# A minibinder for Dictyostelium 8-oxo-dGTP diphosphatase

The target is 8-oxo-dGTP diphosphatase from Dictyostelium.

Target sequence: MKNEIKKRVEVSVGIIENDKNEILICKRNKKGDHLYGLFEFPGGKIEKDETPIDCLIRELYEEVDIILSTSTTSTATATTTPSPSNLSNHNSMIKLIEIVEFEFKEIICNIHFFKVNLQQNIKPKPKENQPMFWIKKTELNYLQFPEPNKDIIQLLNQNKI

Starting binder: GLYDKQLELAEELRASGMTKRETARYLFAFARSEEGKRLRAAEGLSLEQAQQLVIAVMQRVFADEDAQQ

In silico complex, binder last:
């Protein structure tokens, strides 16, 4: 089994901080997954033709109902839905923090970690099988995350991101 | 165009009983499909712009659910 070529997977992950300086985490509860019972940040597999940011925008809308950055696309919908510039600044606070390549047993995963800073609390909309929690940065060390998250957890705990 | 097609799809999917999240996943996948690519190319839209159109469609079709929070 030595030196077999493993499948490569690209992933985008959102490190989402609210106005209380809490981080959004979730717990994937799929039996049979080697990551079963661990905590993780919201995100998912980058699909064909997506950039890592395209993936992040899609996954966060699907999972958390977060709408990121609309400034460049408002002209495409100008006939029906003009930009709501009067309500708030929609300048998204998305910053690429780190790209981590990690070799799991079955795959090699290339994980794009993005930091997302929000101005207000978002009520998570969890499905029964995907619970979501807001947690203080200093409490992340008490939870079990997959190994590739180690650096991000340390940076958050030290309040460096 | 792409907006009108996705609006039609979203209304049909909701009427068939799909949840908001299921509907959004379908529309994002449609934007990446071969038909979605053709429609984007005809309108000069990037995938990012098409994703913003999905969100706009979703806000329109599910406005009542969003207000019932």
């Amino acid at each position: 089994m030595k030196n077999e070529i493993k499948k490569r997977v690209e992933v985008s992950v959102g490190i989402i901080e609210n106005d209380k300086n809490e981080i959004l985490i979730c717990k994937r509860n799929k039996k049979g997954d080697h990551l079963y019972g661990l905590f993780e940040f919201p995100g998912g597999k980058i699909e064909k033709d997506e950039t890592p940011i395209d993936c992040l925008i899609r996954e966060l809308y699907e999972e958390v109902d977060i709408i990121l950055s609309t400034s460049t696309t408002s002209t495409a919908t100008a006939t029906t839905t003009p930009s709501p510039s009067n309500l708030s600044n929609h300048n998204s606070m998305i910053k690429l923090i780190e790209i981590v390549e990690f070799e799991f047993k079955e795959i090699i995963c290339n994980i794009h970690f993005f930091k997302v800073n929000l101005q207000q609390n978002i009520k998570p909309k969890p499905k029964e099988n995907q619970p979501m929690f807001w947690i203080k940065k200093t409490e992340l060390n008490y939870l079990q995350f997959p190994e590739p998250n180690k650096d991000i957890i340390q940076l958050l705990n030290q309040n460096k991101i | 165009g792409l907006y009108d097609k996705q609006l039609e799809l979203a209304e049909e999917l909701r009427a068939s009983g799909m949840t908001k999240r299921e509907t959004a996943r379908y529309l994002f996948a449609f934007a990446r499909s071969e038909e979605g690519k053709r429609l984007r190319a005809a309108e000069g839209l990037s995938l990012e712009q098409a994703q913003q159109l999905v969100i706009a469609v979703m806000q329109r079709v599910f406005a009542d659910e969003d207000a019932q929070q």

All structures and binding outcomes here are computer predictions, not laboratory measurements.

## Helix 2 and the target's charged surface

What happens when the binder's R32 is cut back to alanine? Before R32A, this helix 2 arginine lies against the target's E47 and E50 and forms a salt bridge with E50, though it also sits near the positive R58. Predicted binding is greatly reduced, and the model cannot place the mutant reliably. A long, positive side chain probably helps anchor the binder to these glutamates, and alanine has neither the reach nor the charge.

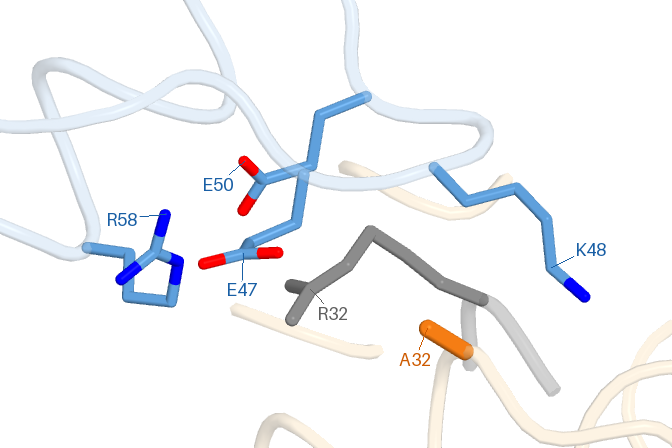
R32A beside the target's E47, K48, E50 and R58, with the old side chain gray, the new one orange and target residues blue. The close-ups each come from a single predicted structure, whose polar contacts are dashed; a bond that most other predictions lack is treated as absent in the text.

How does the binder respond to F28H with Q69E? F28, also on helix 2, rests on the target's R58, Y61 and E62, while the terminal Q69 only grazes its K125. The pair is predicted to be severely damaging, leaving no dependable pose. Replacing a well-packed phenyl ring with a smaller, polar one is the likelier cause, although the changes are not tested separately.

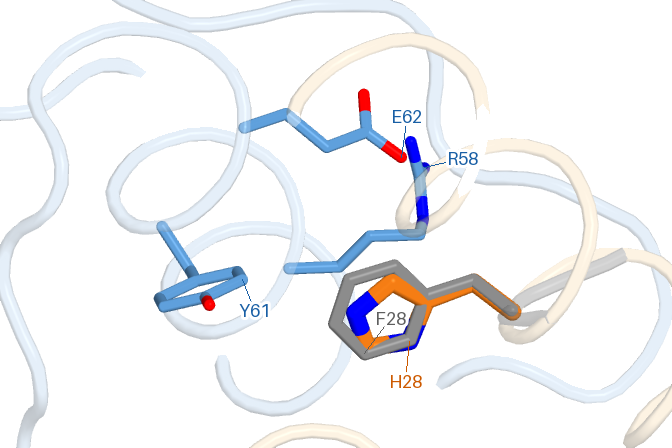
F28H laid onto the parent's pose, with the target's R58, Y61 and E62.

## Helix 4 and the edges of the interface

Does L45V make a difference? The binder's L45 sits in a loop and has no lasting contact with the target. Predicted binding is essentially unchanged. Valine makes no consistent contact either, which may explain the indifference, and the parent (the design on which each mutant is built) keeps its leucine.

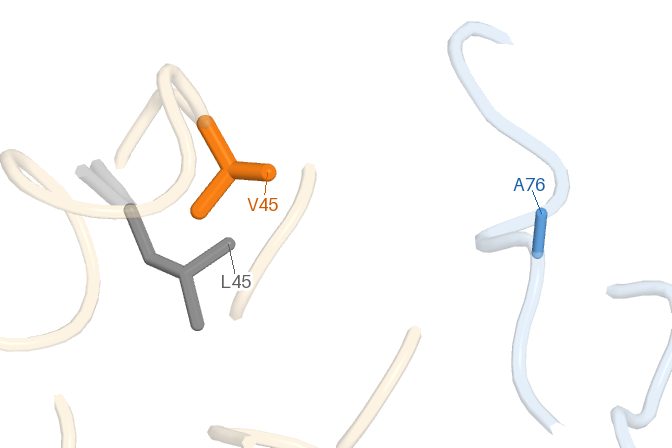
L45V near the target's A76.

What does an aromatic ring do at binder position 52? Q52F replaces a helix 4 glutamine that only brushes the target's I57, L68 and S69. This mutant is expected to be a stronger binder and becomes the parent. The new ring packs against the target's I57, so the gain probably comes from covering a hydrophobic side chain that glutamine hardly used.

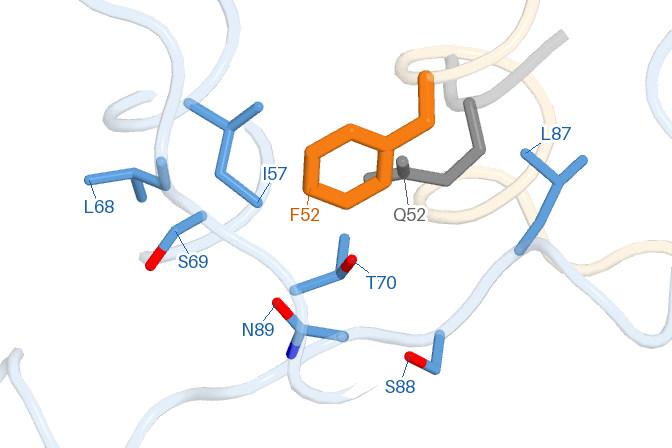
Q52F among target residues including I57, L68, T70 and L87.

And Q6L, over on helix 1? The binder's Q6 does not regularly touch the target. The change is predicted to be tolerated, without benefit, and is not kept. Leucine also stays out of contact, so its hydrophobic surface presumably goes unused. A contact between the binder's L53 and the target's L87 disappears at no evident cost.

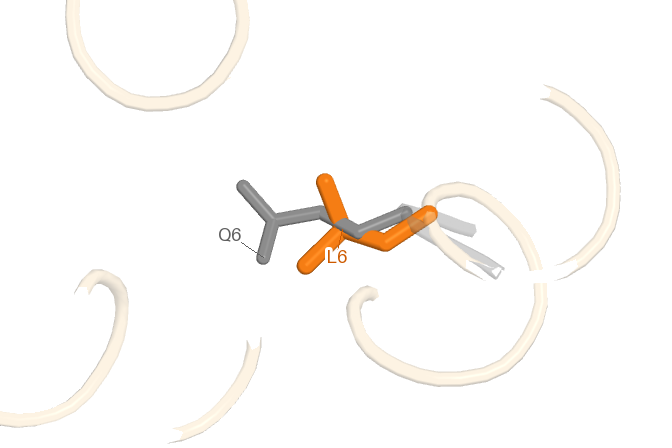
Q6L, with no target residue near enough to be drawn.

What comes of combining L47I and R60Y on helix 4? The binder's L47 lies against the target's E50 and D54, and its R60 against the target's A78. Predicted binding is sharply reduced, and no reliable complex emerges. Isoleucine branches closer to the backbone than leucine and may fit poorly, while tyrosine removes a positive charge and adds a rigid ring. Either could be responsible.

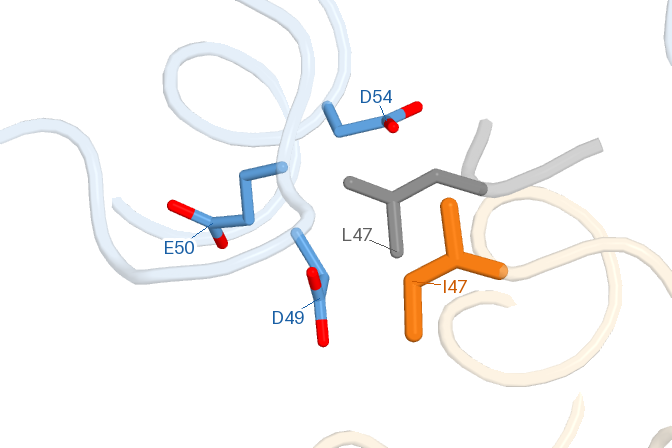
L47I beside the target's D49, E50 and D54.

How do D4S and Q49R fare? The binder's D4, on helix 1, has no regular target partner, and Q49, on helix 4, skims the target's P84 and L87. The mutant is expected to be a weaker binder. S4 remains out of contact, R49 just reaches the target's T73, and the pose shifts. The binder's E48 gains a hydrogen bond to the target's T70, but its L45 and L53 lose their packing on the target's P84 and L87. Arginine may suit that nonpolar patch poorly, though D4S cannot be ruled out.

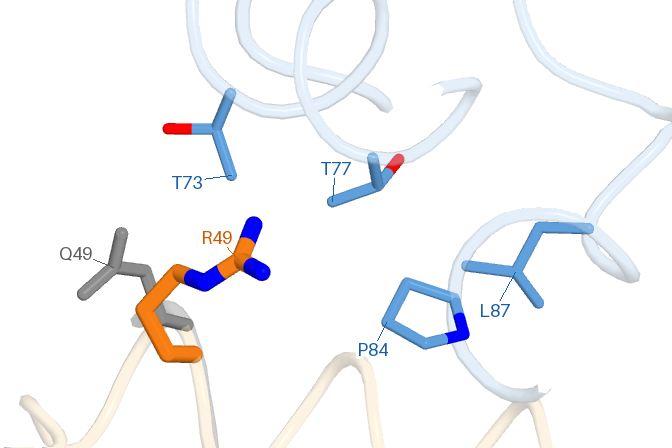
Q49R with the target's T73, T77, P84 and L87.

## Along the target helix that carries D54 and Y61

What is the effect of E48R with M58I? Both sit on helix 4, where E48 touches the target's I57 close to the similarly charged D54, and M58 leans on the target's Y61. Predicted binding is improved, and both changes pass into the parent. R48 forms a salt bridge with the target's D54, hydrogen-bonds to its T51 and lies along its I53 and I57. I58 keeps the Y61 contact, while the binder's L47 loses touch with D54. The new charge pairing looks favorable, but the gain could just as well come from the fit of isoleucine.

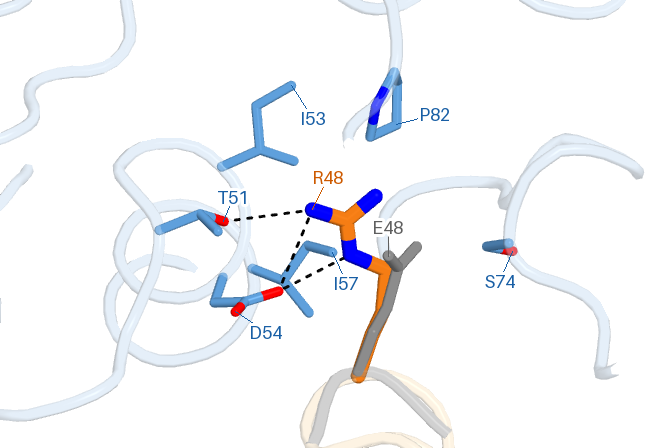
E48R, with the old binder laid onto the new pose, near target residues including T51, I53, D54 and I57.

What if E8R is paired with a further change at position 58, I58V? The binder's E8, on helix 1, has no stable target contact, and I58 packs on the target's Y61. The combination is predicted to be advantageous and is carried forward. R8 finds no partner, V58 still touches Y61, and the binder's Q59 now hydrogen-bonds to Y61 and packs against both it and the target's I67. The smaller valine may let helix 4 settle closer, although a long-range effect of the charge reversal is also possible.

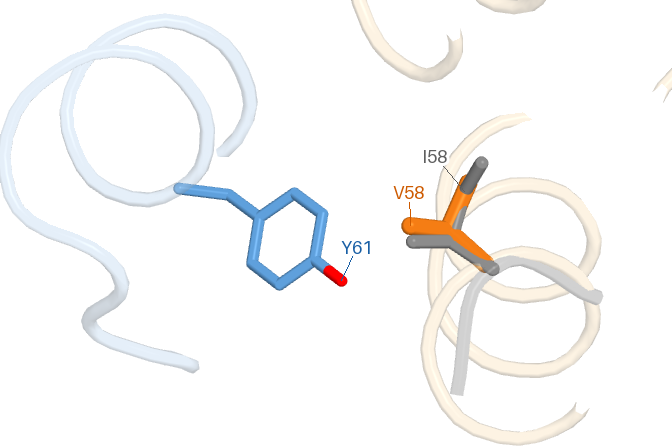
I58V against the target's Y61.

How does the interface take R32K with R48Y? In the parent, R32 pairs with the target's E50 and lies against its E47, while R48 contacts the target's T51, I53, D54 and I57. Predicted binding is about the same, so the parent stays. K32 forms salt bridges with both glutamates, suggesting that lysine supplies what alanine could not. Y48 gives up the D54 salt bridge but still covers I53 and I57, and it hydrogen-bonds to the target's N91 and the backbone of S88. These gains and losses, with several smaller rearrangements elsewhere, may balance out.

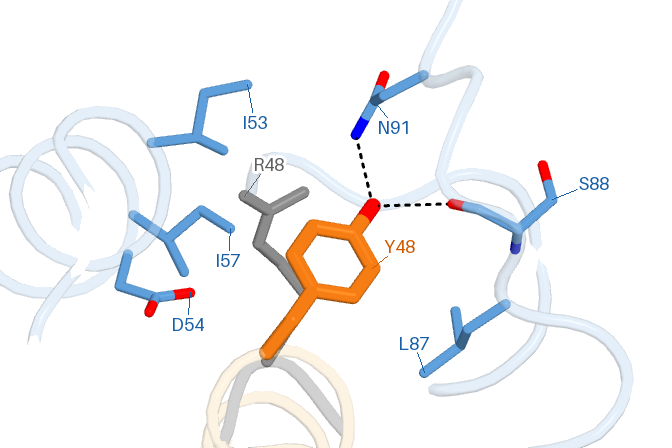
R48Y, with the old binder laid onto the new pose, near target residues including I53, I57, S88 and N91.

What about F52H together with Q69R? The binder's F52 currently rests on the target's I57 and T70, and its Q69 on the target's K125. The pair is predicted to be damaging. H52 touches the target's P84 instead of I57, and R69 has no lasting contact. As with glutamine, a polar side chain at 52 seems to make poor use of I57, but placing arginine near the positive K125 may contribute too.

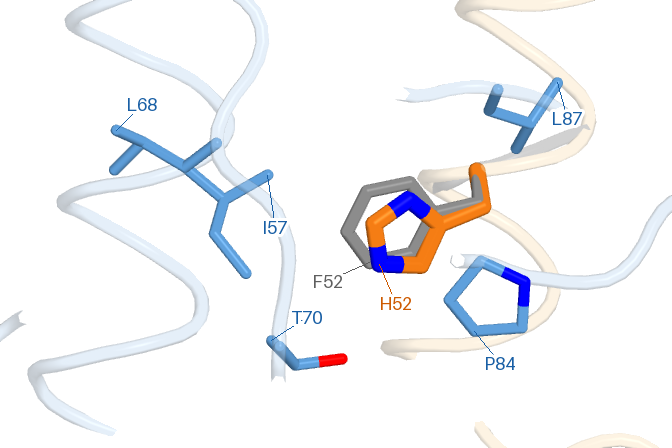
F52H, with the old binder laid onto the new pose, near target residues including I57, T70 and P84.

What does Q51Y do? The binder's Q51, on helix 4, hydrogen-bonds to the target's E50 and to the backbone of D54, and also packs against D54. Predicted binding is improved, making this mutant the parent. Tyrosine keeps a hydrogen bond to E50 and spreads over the target's E50, D54 and R58. It probably suits the site because its ring can cover the carbon portions of charged side chains while its hydroxyl serves a polar partner. The binder's K37 also no longer sits close to the target's like-charged K48.

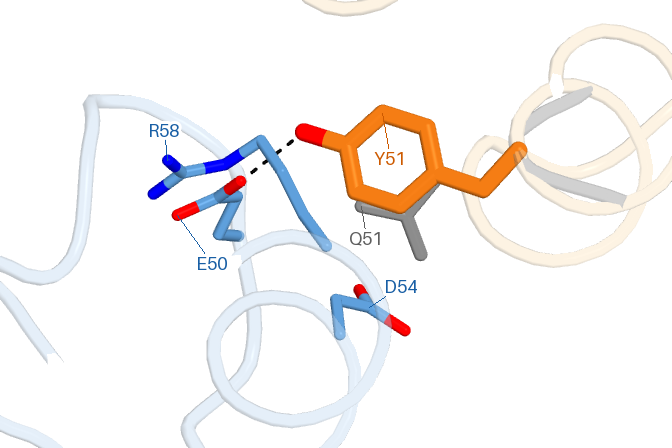
Q51Y, with the old binder laid onto the new pose, beside the target's E50, D54 and R58.

## The faces of helices 2 and 4

What follows from larger rings, in F28W and Q59F? The binder's F28 lies on the target's R58, Y61 and E62, and Q59 packs on the target's Y61 and I67, hydrogen-bonding to Y61. The mutant is expected to be a much weaker binder. It adopts a different pose in which neither new ring holds on to the target. One or both may be too bulky for the space around Y61, and F59 cannot make glutamine's hydrogen bond.

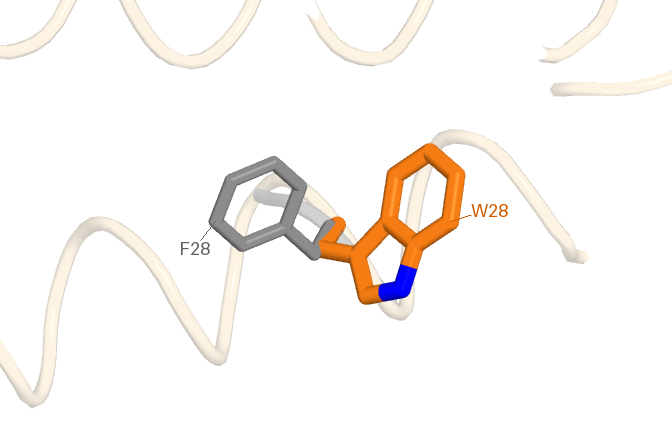
F28W, with the old binder laid onto the new pose and no target residue near enough to be drawn.

What happens with Q49F and Y51N? In the parent, Q49 touches the target's P84, and Y51 covers the target's E50, D54 and R58. Predicted binding is heavily reduced. F49 packs on the target's S83, P84 and L87, but N51 scarcely reaches the tyrosine's former partners. Given what Q51Y achieved alone, the short asparagine is the main suspect, though Q49F may share the blame.

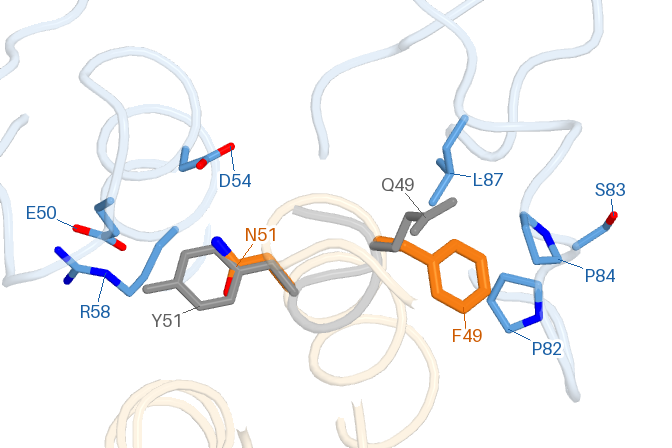
Y51N and Q49F with target residues including E50, D54, R58, P84 and L87.

Does A56L alter the picture? The binder's A56, on helix 4, touches the target's P82. The larger side chain is predicted to be tolerated but no better, and it is not adopted. Leucine reaches the target's L87 as well as P82, while the binder's R21 loses contact with the target's K127. This edge appears to have room for extra bulk without rewarding it.

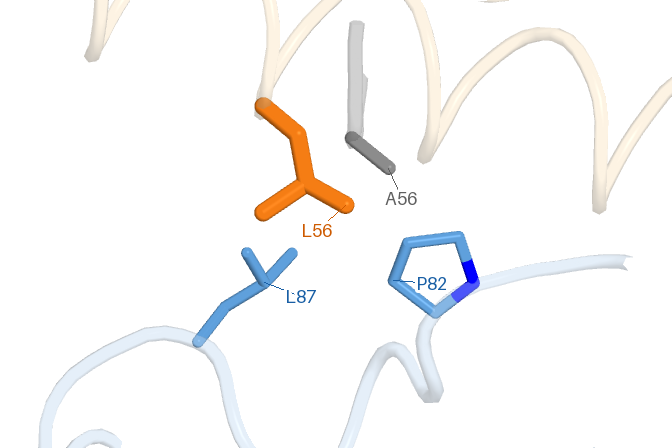
A56L beside the target's P82 and L87.

How do F28R and Q49N turn out? The binder's F28 again starts on the target's R58, Y61 and E62, and its Q49 on the target's P84. The model rates the pair as highly damaging and cannot settle on a pose. Arginine might pair with E62, but it lacks a ring and would bring positive charge near R58. Every mutant that replaces F28 does badly, which points to that position, although each also carries a second change.

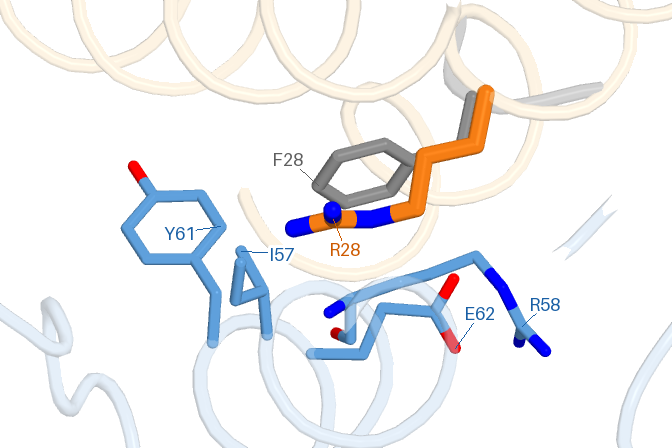
F28R laid onto the parent's pose, with the target's I57, R58, Y61 and E62.

What is the result of placing glutamates on helix 4, with R48E and Q59E? The binder's R48 forms a salt bridge with the target's D54 and contacts its T51, I53 and I57, while Q59 engages the target's Y61 and I67. Predicted binding is roughly unchanged, and the parent is retained. E48 keeps I57 but sits near the negative D54, and the binder's L47 regains its contact with D54. E59 preserves glutamine's hydrogen bond and packing, though it lies close to the target's D65. The contacts do not explain why these like charges cost so little, but the R48 salt bridge appears dispensable.

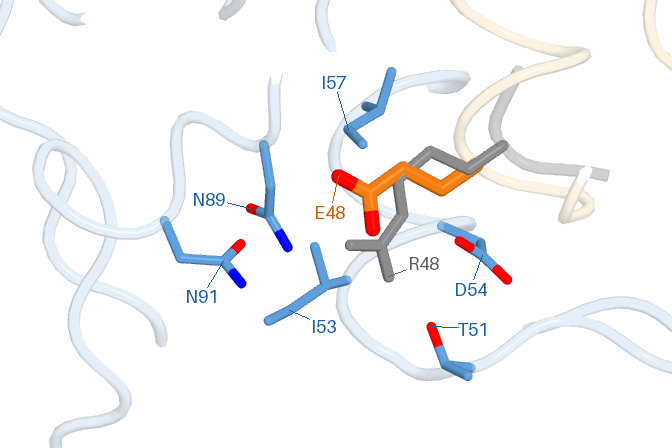
R48E with target residues including T51, I53, D54 and I57.

## The whole interface

The best design is the parent produced by Q51Y. Relative to the start, it carries E8R, E48R, Q51Y, Q52F and M58V. It is expected to be a much stronger binder, and its interface is modelled with confidence.

Final binder: GLYDKQLRLAEELRASGMTKRETARYLFAFARSEEGKRLRAAEGLSLRQAYFLVIAVVQRVFADEDAQQ

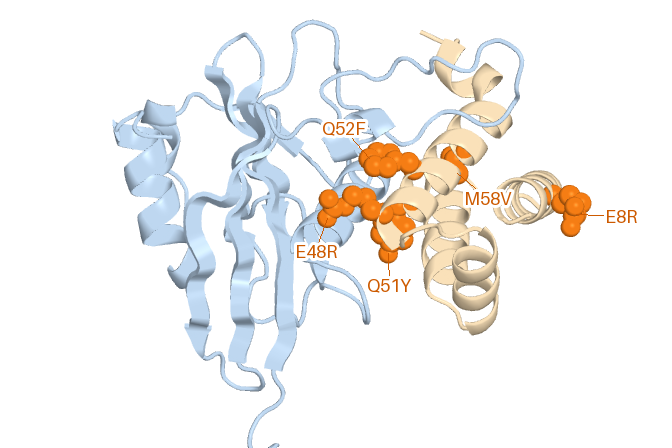
The final complex, with the target pale blue, the binder pale orange and the side chains that differ from the start as orange spheres.

So what does this target want from a binder? The predictions favor binder helices 2 and 4 meeting over the target helix that runs from I53 to E63. On helix 2, they favor phenylalanine at 28, lying on the target's R58, Y61 and E62, and a long, positive side chain at 32, facing its E47 and E50. The binder's K20 and R25 add salt bridges to the target's D65 and E62, though neither is varied.

On helix 4, the clearest predicted gains come from tyrosine at 51, across the target's E50, D54 and R58, and phenylalanine at 52, on its I57. Around the target's Y61, the favored arrangement has isoleucine at binder position 55 (never varied), valine at 58 and a hydrogen-bonding glutamine or glutamate at 59. Binder position 48 is permissive, with arginine, tyrosine and glutamate all reaching the target's I57.

The predictions argue against alanine at binder position 32. With less certainty, because the changes come in pairs, they also disfavor replacing F28, a short side chain at 51, histidine at 52, phenylalanine at 59, arginine at 49 and the combination of L47I and R60Y. Hydrophobic substitutions at the outlying binder positions 6, 45 and 56 bring no predicted benefit.